User: How does this antibody Fv sit on its target, a cupin domain protein from Neisseriaceae?

Target: MKNIKIQLFAILISLSAAAAPAAETAQGTGKVFEGENYTVIRETLPKGKEIPRHNHPGHTLLVTQTKGRSVFLFDGGKRQELRPGSVLKADGSEYVAIKITADSEFVIVLVKDGAR

Starting design: VH: QVQLVESGGGVVRPGRSLRLSCAASGFTFSSYDMNWVRQAPGKGLEWVAYIRSNRSKKYYRDSVKGRFTISRDDSKNTLYLQMNSLRTEDTAVYYCARISPMPHPDGVNVYSIGVWGLGTTVTVSS VL: DIVMTQSPLSLSVTPGEPASISCRSSQSVQELPDYSELDWYLQKPGHSPQLLIYLASHRASGVPDRFSGSGSGTEYTLKISRVEAEDVGVYYCMQTFQPRYTFGQGTKLEIK

Expert: The starting design has no reliable predicted placement. All structures and binding changes here are computed, not measured. Residues are numbered sequentially along each chain, and each candidate is compared with the template, the best design so far.

User: Is binding enhanced by heavy-chain S53->Y?

Expert: Yes, predicted binding is greatly enhanced, and this becomes the template. The binder now has a defined pose, with this CDR-H2 tyrosine resting against target P57 and S93 and hydrogen bonding to the G58 backbone. Its ring probably anchors loops that serine is too small to span.

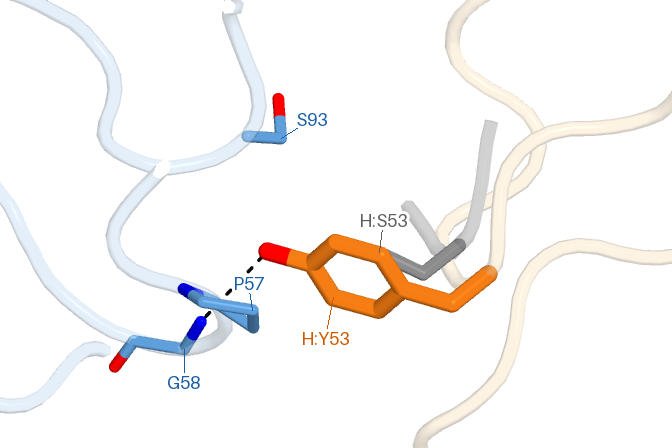
Heavy-chain S53->Y, with the old side chain gray, the new one orange, and target P57, G58 and S93 blue. Only one of the repeated predictions is pictured each time, with dashes for its possible hydrogen bonds; the text counts only contacts that most of the models share.

User: Does heavy-chain D33->Y strengthen the hold on the target?

Expert: No, modelled binding gets far weaker. The CDR-H1 aspartate hydrogen bonds to target Y95, whereas the tyrosine candidate cannot be placed reliably. The ring may be too bulky here.

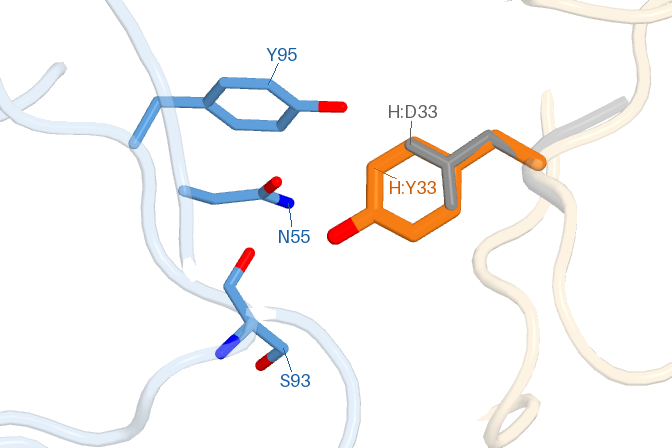
Heavy-chain D33->Y laid onto the template's pose, with target N55, S93 and Y95.

User: Say whether heavy-chain V108->L hurts or helps.

Expert: It hurts badly in the prediction. This CDR-H3 valine nestles against target I51 and H54, and with leucine the pose becomes uncertain. Both are hydrophobic, so size or branching probably matters.

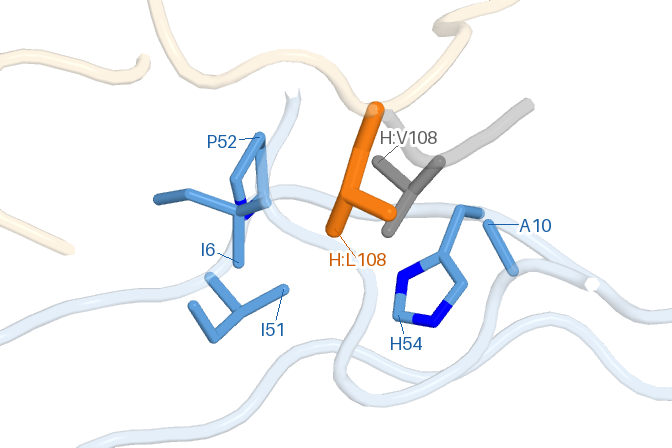
Heavy-chain V108->L, with target I51, P52 and H54.

User: Thinking about heavy-chain D106->W. Worth it?

Expert: Probably not; binding is predicted to fall. The CDR-H3 aspartate forms a salt bridge with target K49 and touches I51. Tryptophan lies against target L45 and K49 instead, which apparently cannot make up for the lost charge pair.

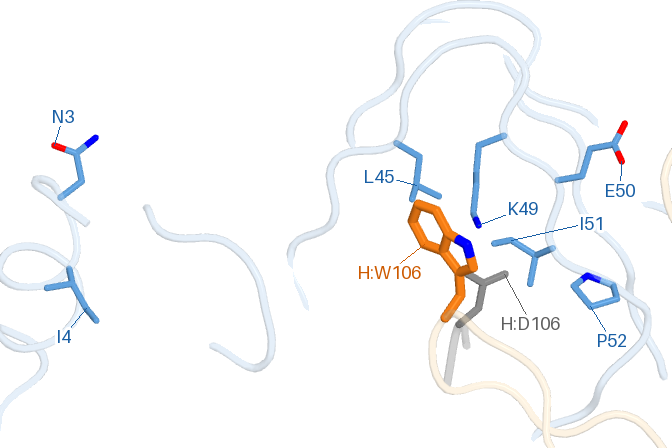
Heavy-chain D106->W, with target L45, K49 and I51.

User: Would light-chain P33->K make a stronger or a weaker candidate?

Expert: Stronger, by prediction, so the swap joins the template. Like proline, this CDR-L1 lysine touches target E50, but it adds a hydrogen bond to the target G48 backbone and another from its own backbone to E50. Nearby, light-chain E31 gains a backbone hydrogen bond to target K99 and light-chain L55 meets target P52, while light-chain D34 stops packing against target E50. Removing proline may free the backbone to bond along this strand.

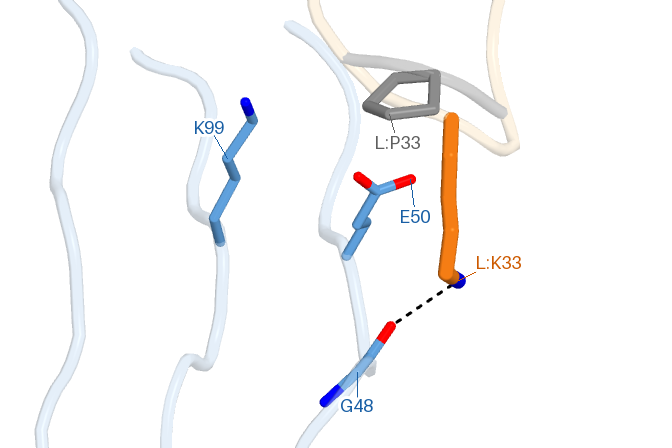
Light-chain P33->K, with target G48, E50 and K99.

User: Is binding impaired by light-chain E31->L?

Expert: Not at all; it is predicted to improve, and the swap is carried forward. The CDR-L1 glutamate touches target L73 and bonds through its backbone to target K99. Leucine instead settles against target R53 and A97, where alanine's methyl group and arginine's carbon stem plausibly suit a nonpolar neighbour.

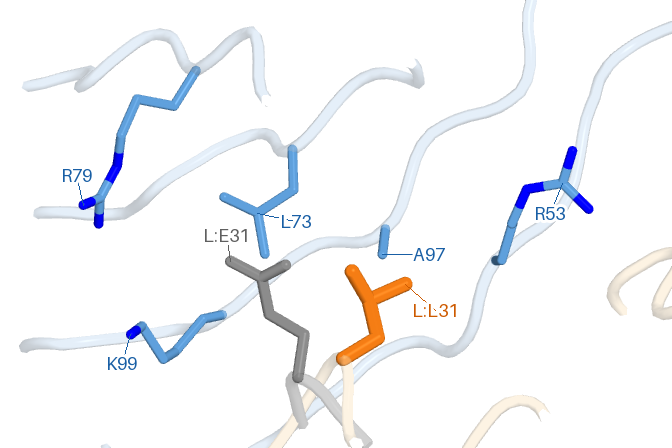
Light-chain E31->L, with target R53, L73, A97 and K99.

User: Is binding enhanced by heavy-chain D33->E?

Expert: No, predicted binding is essentially unaltered, so the template keeps aspartate. Both acids hydrogen bond to target Y95, and glutamate's added packing against that ring brings no evident benefit.

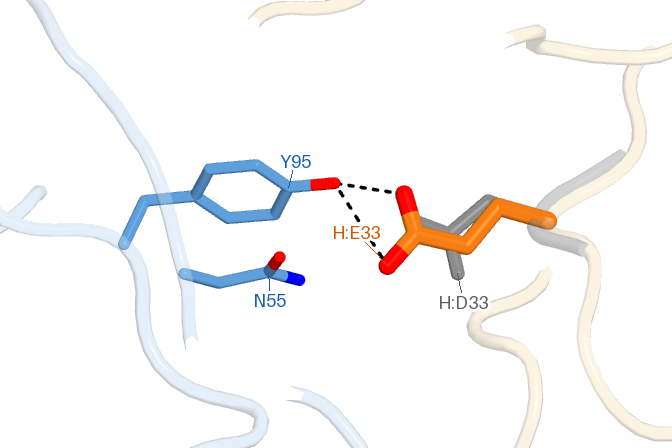
Heavy-chain D33->E, with target N55 and Y95.

User: Does heavy-chain V110->E strengthen the binder's grip?

Expert: No, computed binding gets much weaker. The CDR-H3 valine sits against target P52, while glutamate only grazes target R53, and heavy-chain V108 loses its contact with target I51. A charge seems to unsettle this hydrophobic patch.

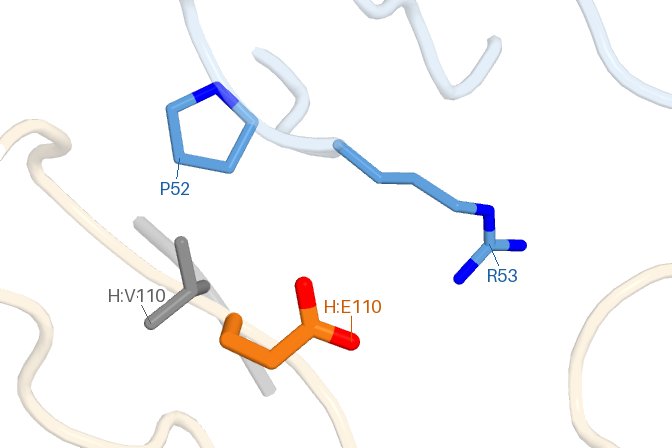
Heavy-chain V110->E, with target P52 and R53.

User: Say whether heavy-chain Y53->N hurts or helps.

Expert: It hurts predicted binding. Asparagine only brushes target P57 and S93, where tyrosine packs, and the hydrogen bond to the target G58 backbone disappears. Though polar, it is probably too short.

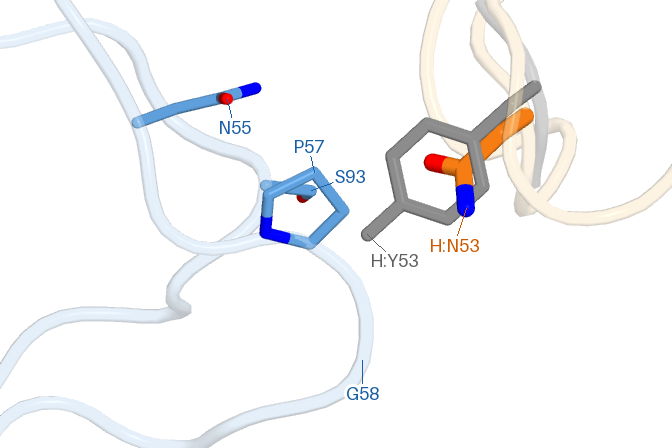
Heavy-chain Y53->N, with target P57, G58 and S93.

User: Thinking about light-chain D34->S. Worth it?

Expert: Not for binding; no real change is expected, and the template stands. Serine keeps this CDR-L1 position's backbone hydrogen bond to target E50 and replaces a close approach of two negative charges with another hydrogen bond. That looks favorable, so the contacts do not explain the flat result.

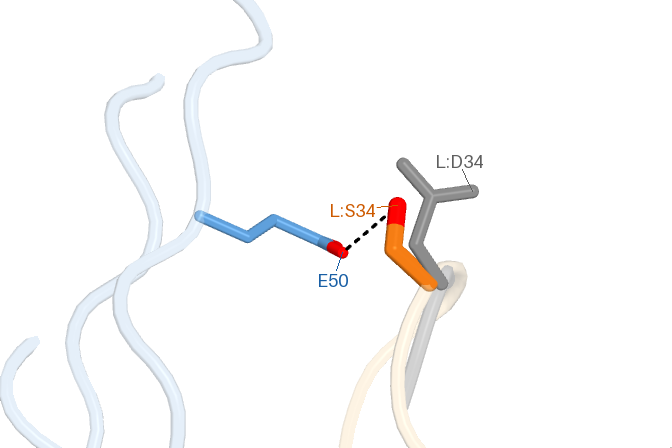
Light-chain D34->S, with target E50.

User: Would heavy-chain Y53->V be a stronger or a weaker candidate?

Expert: Far weaker, the prediction suggests. Valine loses tyrosine's contacts with target P57 and G58 and scarcely reaches S93. A new salt bridge between heavy-chain R52 and target D75 does not compensate. Serine, asparagine and valine all trail tyrosine, which points to a need for reach.

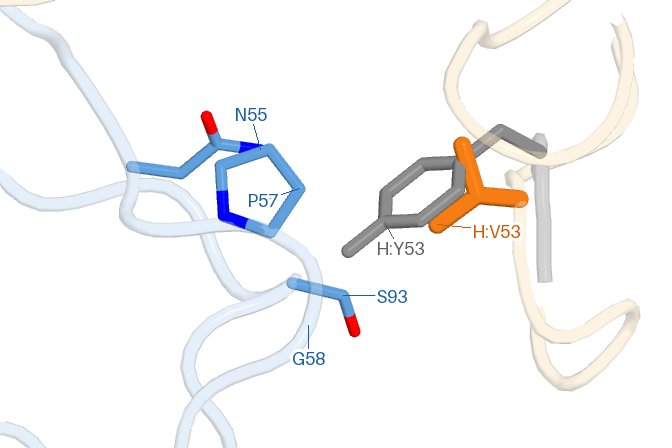
Heavy-chain Y53->V, with target P57, G58 and S93.

User: Is binding impaired by light-chain Y35->W?

Expert: Yes, modelled binding is severely impaired. Either ring at this CDR-L1 position lies against target E50 and P52, and tryptophan even adds a hydrogen bond to the E50 backbone. The contacts leave the drop unexplained, though the larger ring may fit awkwardly.

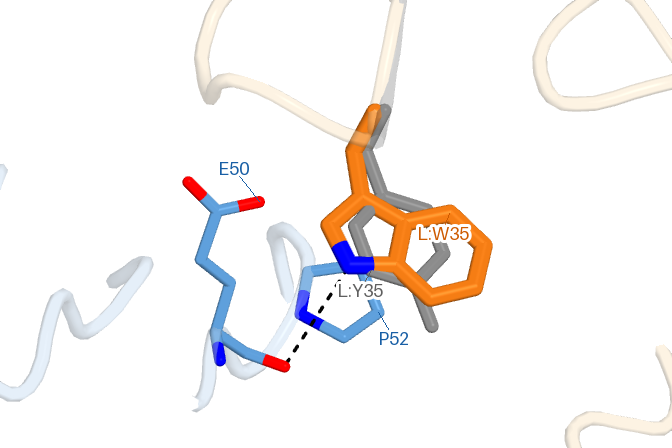
Light-chain Y35->W, with the old binder laid onto the new pose beside target E50 and P52.

User: Is binding enhanced by heavy-chain R52->N?

Expert: No, it is predicted to diminish. The CDR-H2 arginine stretches along target S93, E94 and Y95, forming a salt bridge with E94. Asparagine merely skims S93. Heavy-chain K57 takes over the pairing with target E94, so arginine's packing probably matters alongside its charge.

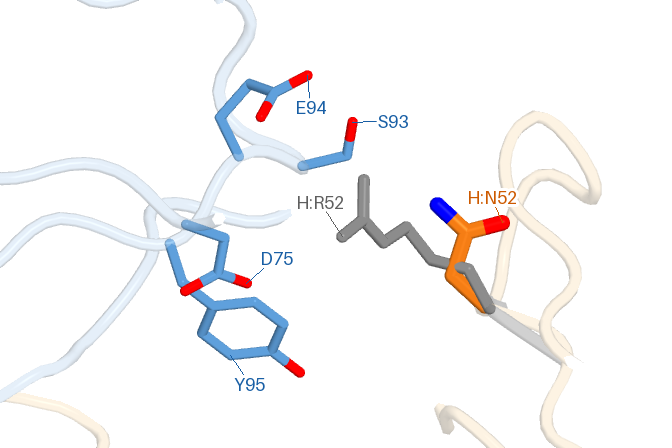
Heavy-chain R52->N, with target S93, E94 and Y95.

User: Does light-chain K33->E strengthen the hold on the target?

Expert: No, predicted binding stays roughly where it is, and lysine remains. In the current template, lysine makes only its backbone hydrogen bond to target E50. Glutamate keeps that bond and gains a salt bridge with target K99, but brings a like charge near E50. Since opposite charges fare alike, the gain over proline probably comes from the backbone.

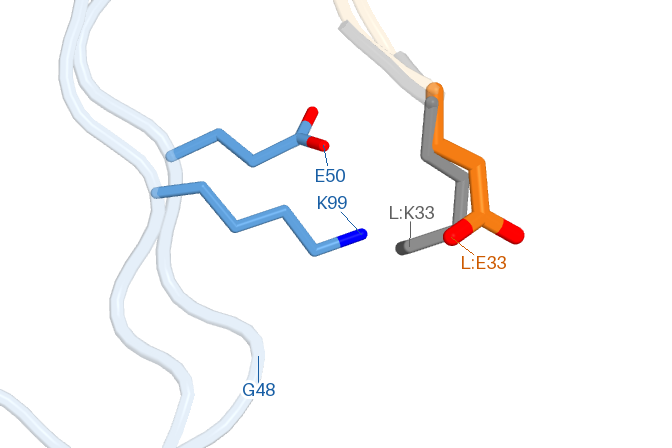
Light-chain K33->E, with target G48, E50 and K99.

User: Which design comes out best overall?

Expert: The one combining heavy-chain S53->Y with light-chain P33->K and E31->L. Its predicted binding is far better than the starting design's, and its interface is modelled with confidence.

Final design: VH: QVQLVESGGGVVRPGRSLRLSCAASGFTFSSYDMNWVRQAPGKGLEWVAYIRYNRSKKYYRDSVKGRFTISRDDSKNTLYLQMNSLRTEDTAVYYCARISPMPHPDGVNVYSIGVWGLGTTVTVSS VL: DIVMTQSPLSLSVTPGEPASISCRSSQSVQLLKDYSELDWYLQKPGHSPQLLIYLASHRASGVPDRFSGSGSGTEYTLKISRVEAEDVGVYYCMQTFQPRYTFGQGTKLEIK

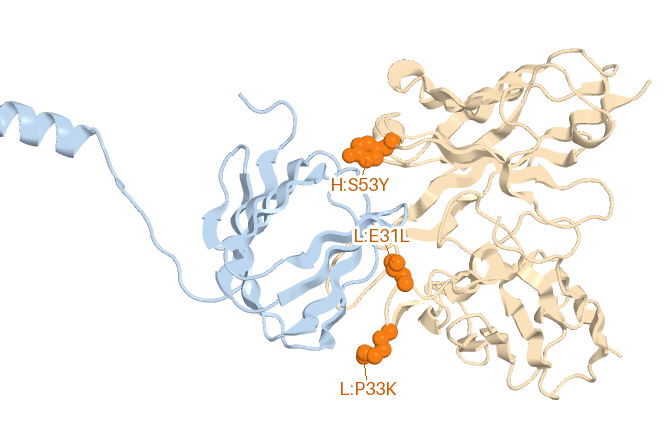
The whole final complex, with the target pale blue, the binder pale orange, and side chains that differ from the start as orange spheres.

User: What does this target want from a binder?

Expert: At the target's loops, the predictions favor long heavy-chain side chains: tyrosine at 53 for target P57, G58 and S93, and arginine at 52 for target E94 and its neighbours. Heavy-chain 33 accepts either acid facing target Y95. Along target K49 to H54, they favor heavy-chain D106 for its salt bridge and compact valines at heavy-chain 108 and 110.

On the light chain, they favor nonpolar leucine at 31, tyrosine at 35, and backbone hydrogen bonds from 33 and 34 to target E50, where side-chain charge seems to matter little.

They argue against shortening heavy-chain 52 or 53, putting large rings at heavy-chain 33 or 106, enlarging heavy-chain 108, or placing an acid at heavy-chain 110. They also disfavor proline at light-chain 33 and tryptophan at light-chain 35.